Ranking nanobody variants against a Bacteroidota RNA-binding protein

The target was an RNA-binding protein from Bacteroidota, or possibly one domain of it: MGSYSIGEALNLLLERSKWKPKVTELRMREEWEAITSKTIAKYTRDVKLQNGVLTIYTDVAPLKQELFFGKEQLIRNINEYFKEMVVNDIVVK

The starting nanobody, numbered sequentially rather than by an antibody scheme: QVQLVESGGGLVQPGGSLRLSCAASGFTFSDYAMNWVRQPPGKGLEWVSDIFTNPDYPTYADSVEGRFTIIRDNDKKMVYLQMTSLKTEDTAVYYCARGIPLGLSGGNLQGLDYEGQGTQVTVSS

Predicted structure:
């Protein structure tokens, strides 16, 4: 016999879906240097994650350009770090 | 063909200074971030510093910050590493490396392109 009723299983899934995106965003921000590099982290003002879109804020033009051209590789690296598909697109502001 | 030629290494006492040079050819130098990495005796590669395509944005490993200065000259296609307050722990072969556009350099050795022979720095009494 399973340890959960159907209602308990649905509640666990709903609770997980409510706060998981906020936890993922907090981890993204706190672990940004480990996910990327010291250089990218030094020149990143902030990161925000909403609906699979990671927004990276920087005032450094060469970094904007490198992030734009490298975004497919960066998405792959991020998702490998988290071992799940947390990012499907990157916007650099 | 990409070529990176390092020079300027030598034997120096602790507290001393050296300036390493890297002459680049075979690619559009101003399109690439440039890096210094080092290999201490019997150890793997360690990232030291990088600089973006323009000279205003250097970054350093914690172990060298405040002591080393990376400088690039896009007109001469040169990268330099000015080292001061040298310690025995700085003993290594130093390599210049081109940042590959998808490599996301700066403490990440993935995607760095190493073409030169390196230059030996030995810090010893």
């Amino acid at each position: 016999m399973g340890s959960y009723s159907i209602g308990e299983a649905l509640n666990l899934l709903l609770e997980r879906s409510k706060w998981k995106p906020k936890v993922t965003e907090l981890r993204m921000r706190e672990e940004w240097e480990a996910i990327t590099s010291k250089t990218i982290a030094k020149y990143t003002r902030d990161v925000k994650l909403q609906n699979g879109v990671l927004t990276i804020y920087t005032d450094v033009a060469p970094l904007k350009q490198e992030l734009f051209f490298g975004k497919e590789q960066l998405i792959r690296n991020i998702n490998e770090y988290f071992k799940e598909m947390v990012v499907n697109d990157i916007v650099v502001k | 063909q990409v070529q990176l030629v390092e020079s300027g290494g030598g034997l120096v006492q602790p507290g001393g200074s050296l300036r390493l040079s890297c002459a680049a050819s075979g690619f559009t130098f101003s399109d690439y971030a440039m890096n210094w990495v080092r290999q201490p005796p019997g150890k793997g590669l360690e990232w030291v510093s990088d600089i973006f395509t323009n000279p205003d944005y250097p970054t350093y490993a914690d172990s060298v910050e405040g002591r080393f200065t990376i400088i690039r000259d896009n007109d001469k296609k040169m990268v330099y590493l000015q080292m001061t307050s040298l310690k025995t722990e700085d003993t290594a072969v130093y390599y210049c490396a081109r940042g590959i556009p998808l490599g996301l350099s700066g403490g990440n050795l993935q995607g760095l392109d190493y073409e030169g022979q390196g230059t030996q720095v030995t810090v010893s009494s």

Every structure and binding outcome here was predicted by computation, and none was measured.

Round 1. The edit F52N, in the nanobody's CDR2 loop, ranked far lower than the start. F52 had rested against target T39, Y43, P62 and L63, whereas the asparagine variant could not be placed reliably. A small polar amide was probably a poor match for this largely hydrophobic patch. The starting design remained the current lead.

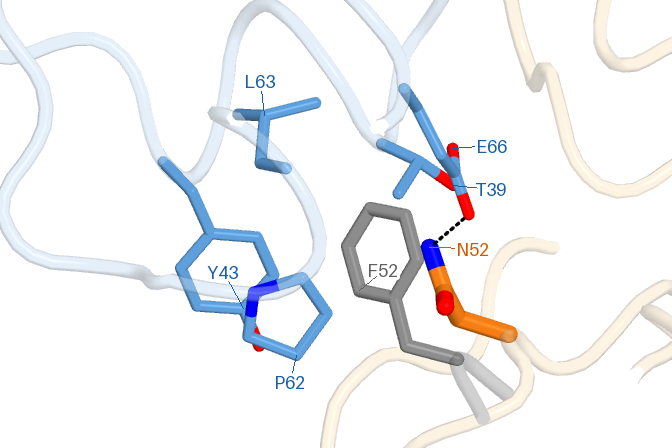
F52N beside target T39, Y43, P62, L63 and E66, with the old side chain gray, the new one orange and target residues blue. Dashes in these pictures mark polar contacts in a single prediction; the description keeps to bonds found in a majority of the models.

Round 2. D50N, at the base of CDR2, was predicted to be harmless but brought no gain. D50 had packed against target T39 and hydrogen-bonded to it. N50 only grazed T39, and the backbone hydrogen bond from binder Y60 to target K38 disappeared. The unchanged rank suggested that neither these bonds nor the charge was essential. D50 stayed.

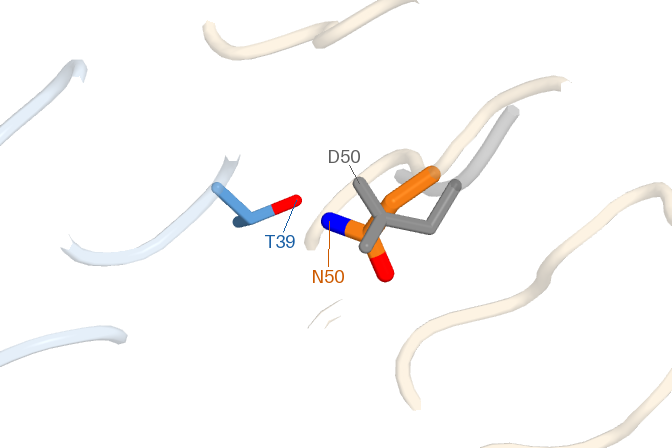
D50N next to target T39.

Round 3. F52L/L104G, which shrank side chains in CDR2 and CDR3, was predicted to bind more weakly and was dropped. F52 had covered the patch around target Y43, and L104 had lain against target I40 and L74. The variant had no dependable pose. Lost hydrophobic surface was a plausible cause, but the two edits could not be judged separately.

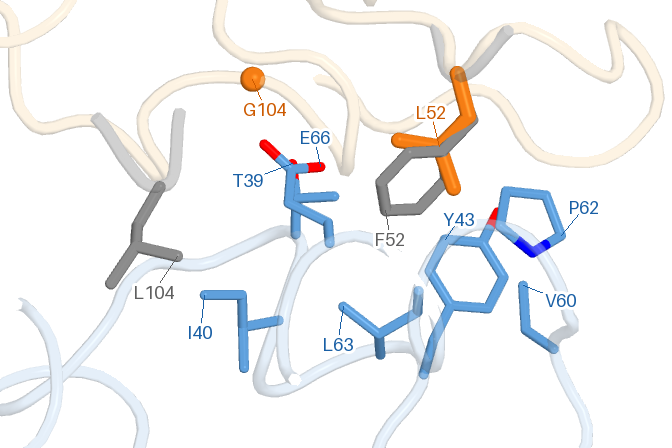
F52L/L104G laid onto the earlier pose, with target T39, I40, Y43, V60, P62, L63 and E66.

Round 4. T59D, in the strand after the CDR2 loop, was predicted to be harmful. T59 had nestled among target K38, T39 and K42, and with aspartate the binding mode became uncertain. An acid might seem suited to two nearby lysines, but threonine's packing against their hydrocarbon stems may have mattered more. T59 was retained.

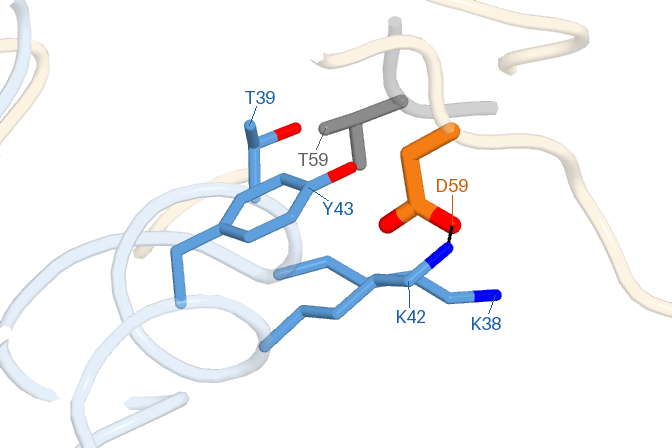
T59D among target K38, T39, K42 and Y43.

Round 5. With S105G in CDR3, the nanobody was predicted to bind more tightly. The S105 backbone had hydrogen-bonded to target S37, whereas G105 merely brushed target E80 in a shifted pose. In CDR1, D31 gained a backbone hydrogen bond to target Q65, and A33 gained both packing and a backbone bond with target E66. Packing was lost between binder Y57 and target P62, and between binder L104 and target I40. Glycine's flexibility may have let the nanobody settle more favorably. This variant became the current lead.

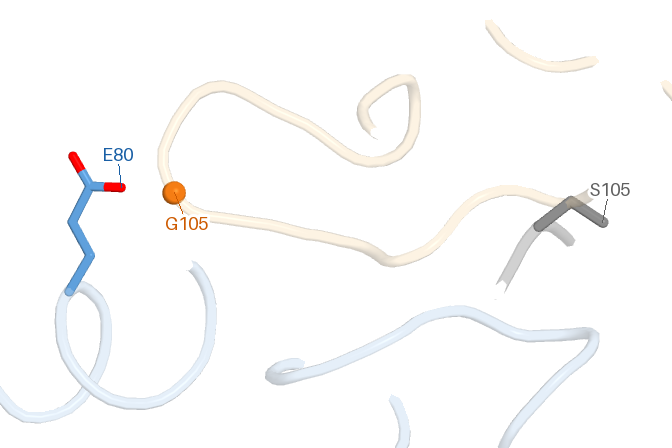
S105G near target E80, with the old binder laid onto the new pose.

Round 6. T59Q/L104V ranked far below the current lead and was discarded. T59 had still packed against target K38, T39 and K42, while L104 had only skimmed target A34, I35, T36 and N77. No convincing complex emerged for the variant. The longer glutamine might have fitted poorly, or the branched valine might have constrained CDR3.

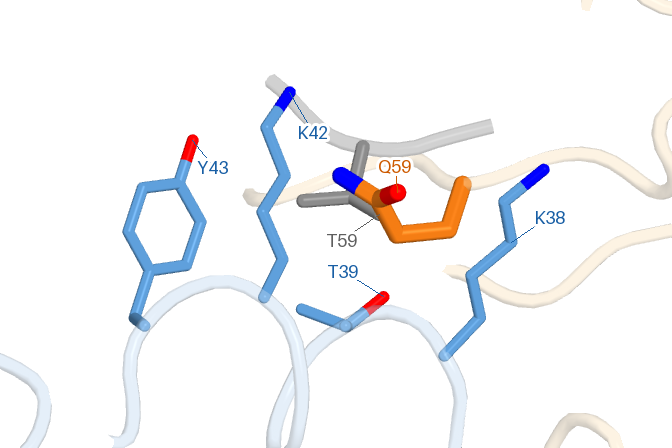
T59Q with target K38, T39, K42 and Y43.

Round 7. Shortening a CDR3 side chain with Q110N gave a design predicted to bind more weakly. Q110 had hydrogen-bonded to target Q73, but N110 made no lasting contact. The pose moved, and although binder L104 gained a backbone bond to target S37, binder D31 and A33 lost their hold on target Q65 and E66. Asparagine perhaps could not reach Q73 from this loop conformation. The edit was not kept.

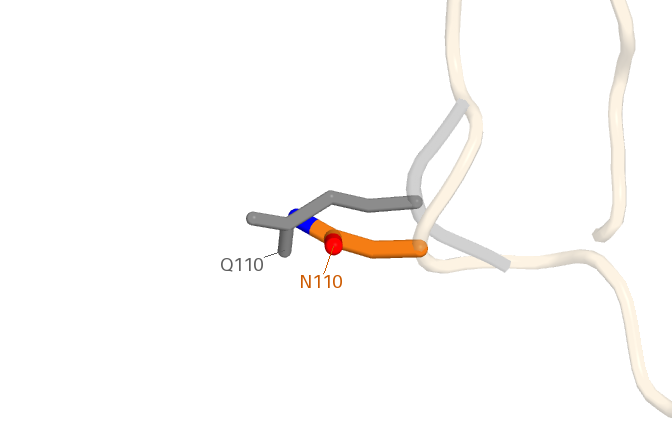
Q110N, with the old binder laid onto the new pose and no target residue near enough to draw.

Round 8. The pair F52L/Q110G was predicted to be helpful and was carried forward. F52 had spanned target T39, Y43, V60, P62, L63 and E66, while L52 kept to Y43 and P62. G110 preserved a hydrogen bond to target Q73, using its backbone. Elsewhere, binder D31, I100 and G103 lost contacts with target Q65, I40 and T36, respectively. These thinner contacts did not explain the gain, and neither edit could be credited alone.

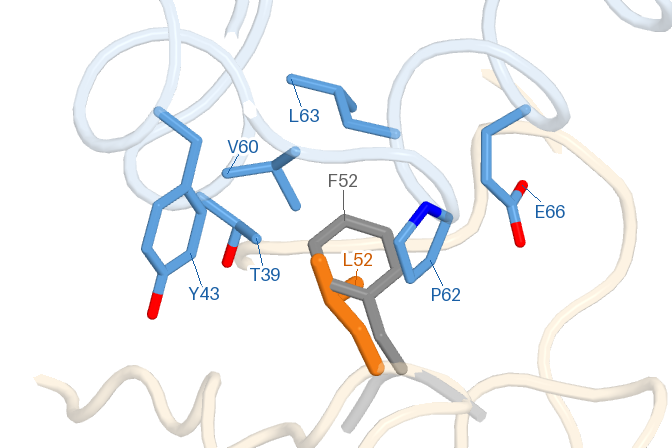
F52L against target T39, Y43, V60, P62, L63 and E66.

Round 9. L52Y/G107F put aromatic rings into CDR2 and CDR3 and was predicted to bind far more weakly. Y52 extended leucine's footprint to target T39, L63 and E66, with a hydrogen bond to E66. F107 packed against target S37, which G107 had hardly reached. The richer contacts gave no reason for the drop, though crowding or the loss of a flexible glycine was possible. The current lead stood.

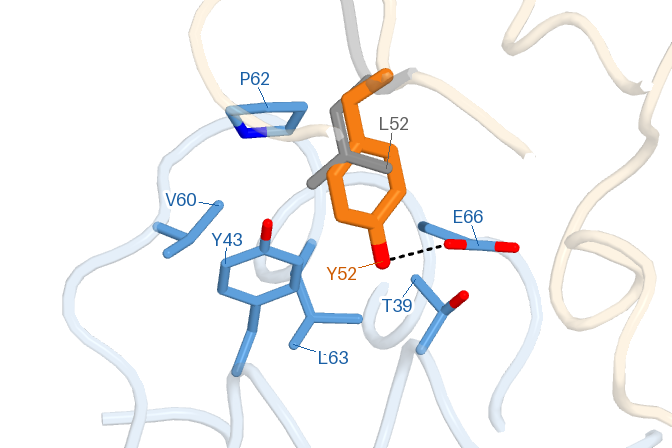
L52Y facing target T39, Y43, V60, P62, L63 and E66.

Round 10. The CDR2 edit T53I was predicted to be very harmful and was rejected. T53 had made only glancing contact with target P62, and I53 packed against it. That added contact did not account for the result. This position at the rim of the interface may have preferred a small, polar side chain.

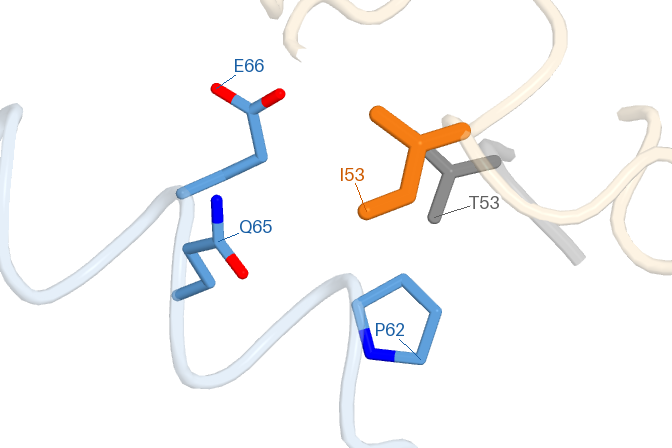
T53I near target P62, Q65 and E66.

Round 11. Combining T59Y/G110L produced a variant that ranked far lower. The current lead had T59 against target K38, T39 and K42 and the G110 backbone bonded to target Q73, but the variant found no reliable placement. Added bulk at either site could have been responsible, and both edits were set aside.

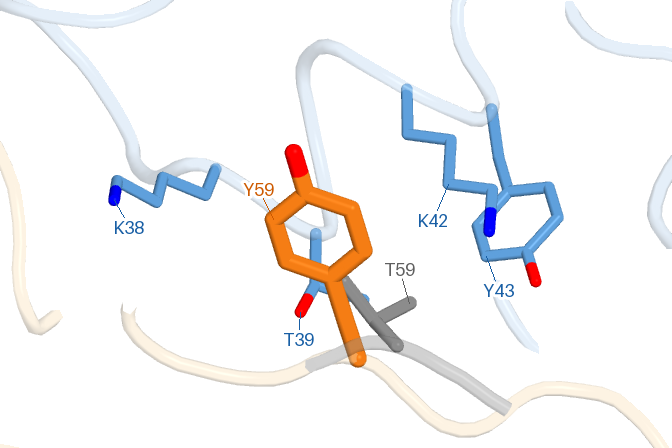
T59Y alongside target K38, T39, K42 and Y43.

Round 12. P101E, in CDR3, left the ranking about the same. P101 had leaned on target F69, whereas E101 lay just within reach of target Q73. Neither proline's rigidity nor its contact with that ring appeared critical. With nothing gained, the current lead kept P101.

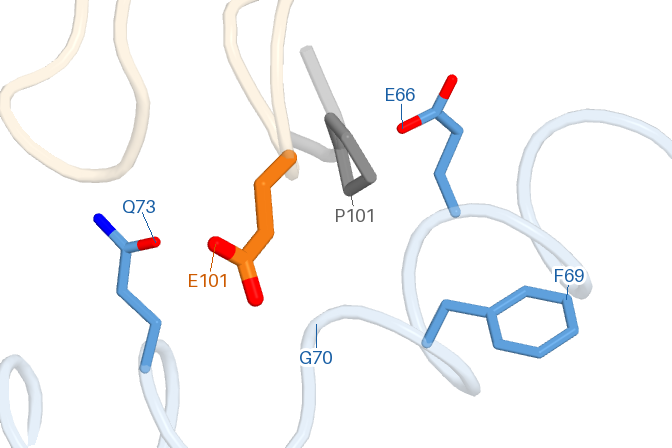
P101E with target E66, F69, G70 and Q73.

Round 13. The variant D50K/L109Y was predicted to bind much more weakly and went no further. D50 had hydrogen-bonded to target T39, and L109 in CDR3 had packed against target T36, L74 and N77. Afterwards the pose was too uncertain to interpret. Lysine may have been repelled by target K38 and K42, or tyrosine may have been too large for leucine's niche.

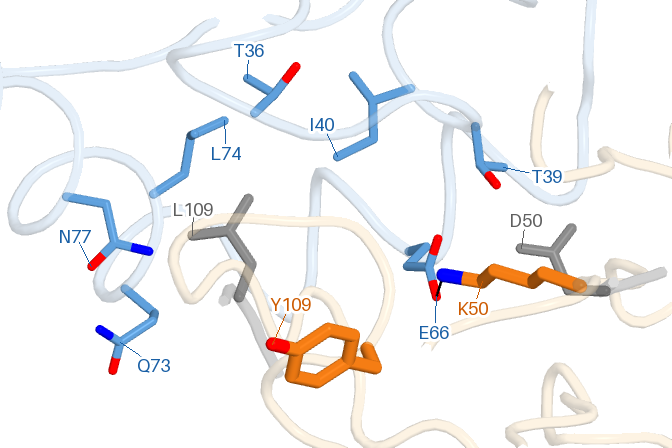
D50K/L109Y with target T36, T39, I40, E66, Q73, L74 and N77.

Round 14. T53S/N54D, adjacent edits in CDR2, ranked higher and gave the new current lead. Both positions touched target P62 only lightly, before and after. The gains lay elsewhere: binder Y32 packed against target F69, and binder D31 and G103 recovered their backbone hydrogen bonds to target Q65 and T36. The pair probably acted indirectly, by adjusting how the loops sat, and each edit's share was unknown.

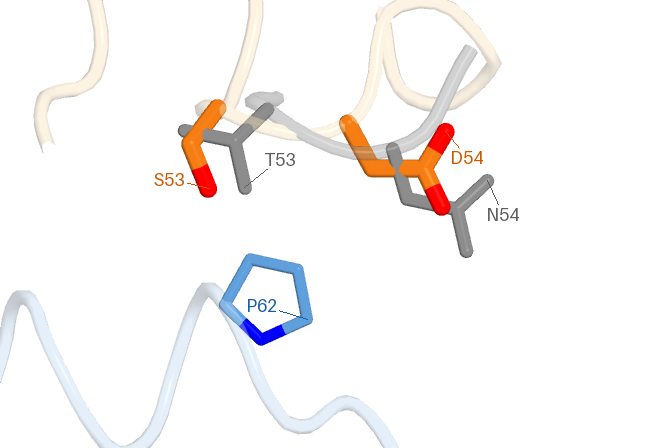
T53S/N54D beside target P62.

Round 15. In CDR3, L102I/G103A was predicted to be harmful. L102 had packed against target G70 and Q73, with a backbone hydrogen bond to N77, while I102 lay against L74 and N77 instead. A103 kept glycine's main-chain bond to target T36 and added one to N77, but binder Y32 lost its packing against target F69. A stiffer loop may have disturbed the wider fit. Neither edit was adopted.

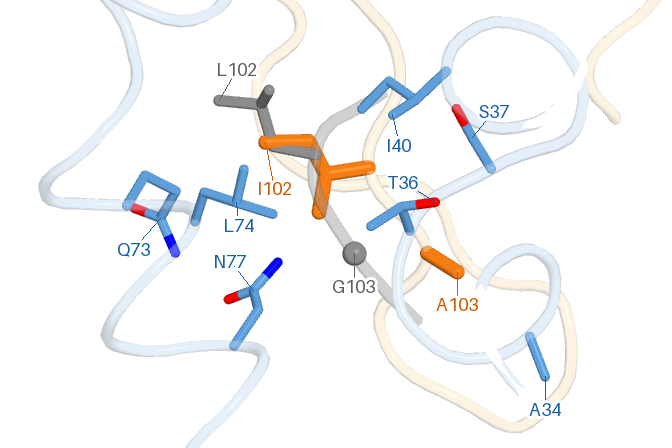
L102I/G103A among target A34, T36, S37, I40, Q73, L74 and N77.

Round 16. S53R/P101G ranked lower than the current lead. Where S53 had scarcely met target P62, R53 formed a hydrogen bond to Q65 and a salt bridge with E66. G101 lost proline's backbone bond to target S37 and only grazed E66. The pose shifted, bringing binder Y57 onto target P62 and binder L102 onto target E66 and L67, while binder D31, Y32 and A33 lost contacts with target Q65, F69 and E66. The new interactions apparently did not repay those losses, and the pair was dropped.

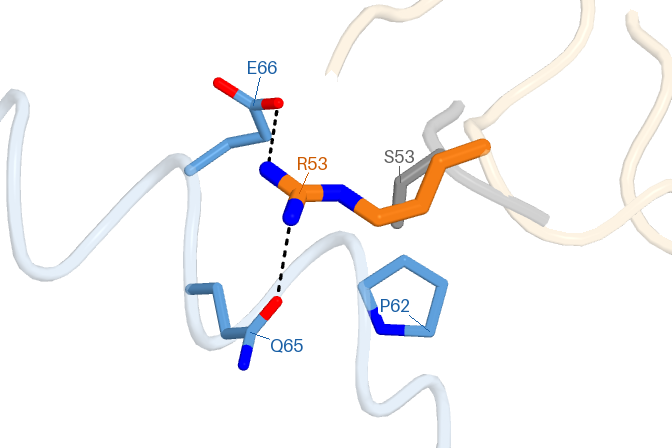
S53R near target P62, Q65 and E66.

The best design overall came from round 14. It carried F52L/T53S/N54D/S105G/Q110G, ranked far higher than the start and had a confidently predicted interface.

Its sequence: QVQLVESGGGLVQPGGSLRLSCAASGFTFSDYAMNWVRQPPGKGLEWVSDILSDPDYPTYADSVEGRFTIIRDNDKKMVYLQMTSLKTEDTAVYYCARGIPLGLGGGNLGGLDYEGQGTQVTVSS

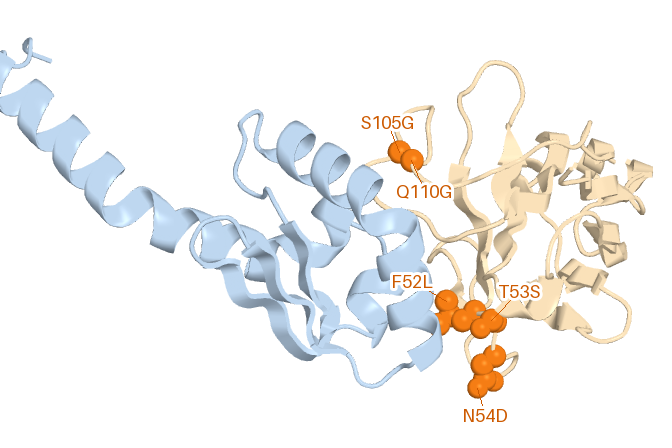
The whole final complex, with the target pale blue, the nanobody pale orange and side chains that differ from the start as orange spheres.

Against this target, the predictions favored a hydrophobic side chain at binder position 52 over target Y43, P62 and L63. Leucine sufficed, with binder Y57 alongside on target Y43 and V60. They also favored a compact threonine at 59 against target K38, T39 and K42, since every variant replacing it ranked lower, although only aspartate was tried alone. Target K38 was further held by binder W47, the Y60 backbone and salt bridges from D62 and E65, none of which was edited.

Backbone contacts carried much of the remaining modelled interface. Binder residues 31 to 33 met target Q65, E66 and F69, and residues 101 to 103 bonded to target S37, N77 and T36, while the nonpolar I100, L102 and L104 added packing. The favored loops had glycine at 105 and, as parts of paired edits, glycine at 110, serine at 53 and aspartate at 54. The predictions argued against asparagine at 52 or 110, larger side chains at 53, and changes that pulled CDR1 away from target E66. Extra contacts alone were a poor guide to a higher rank.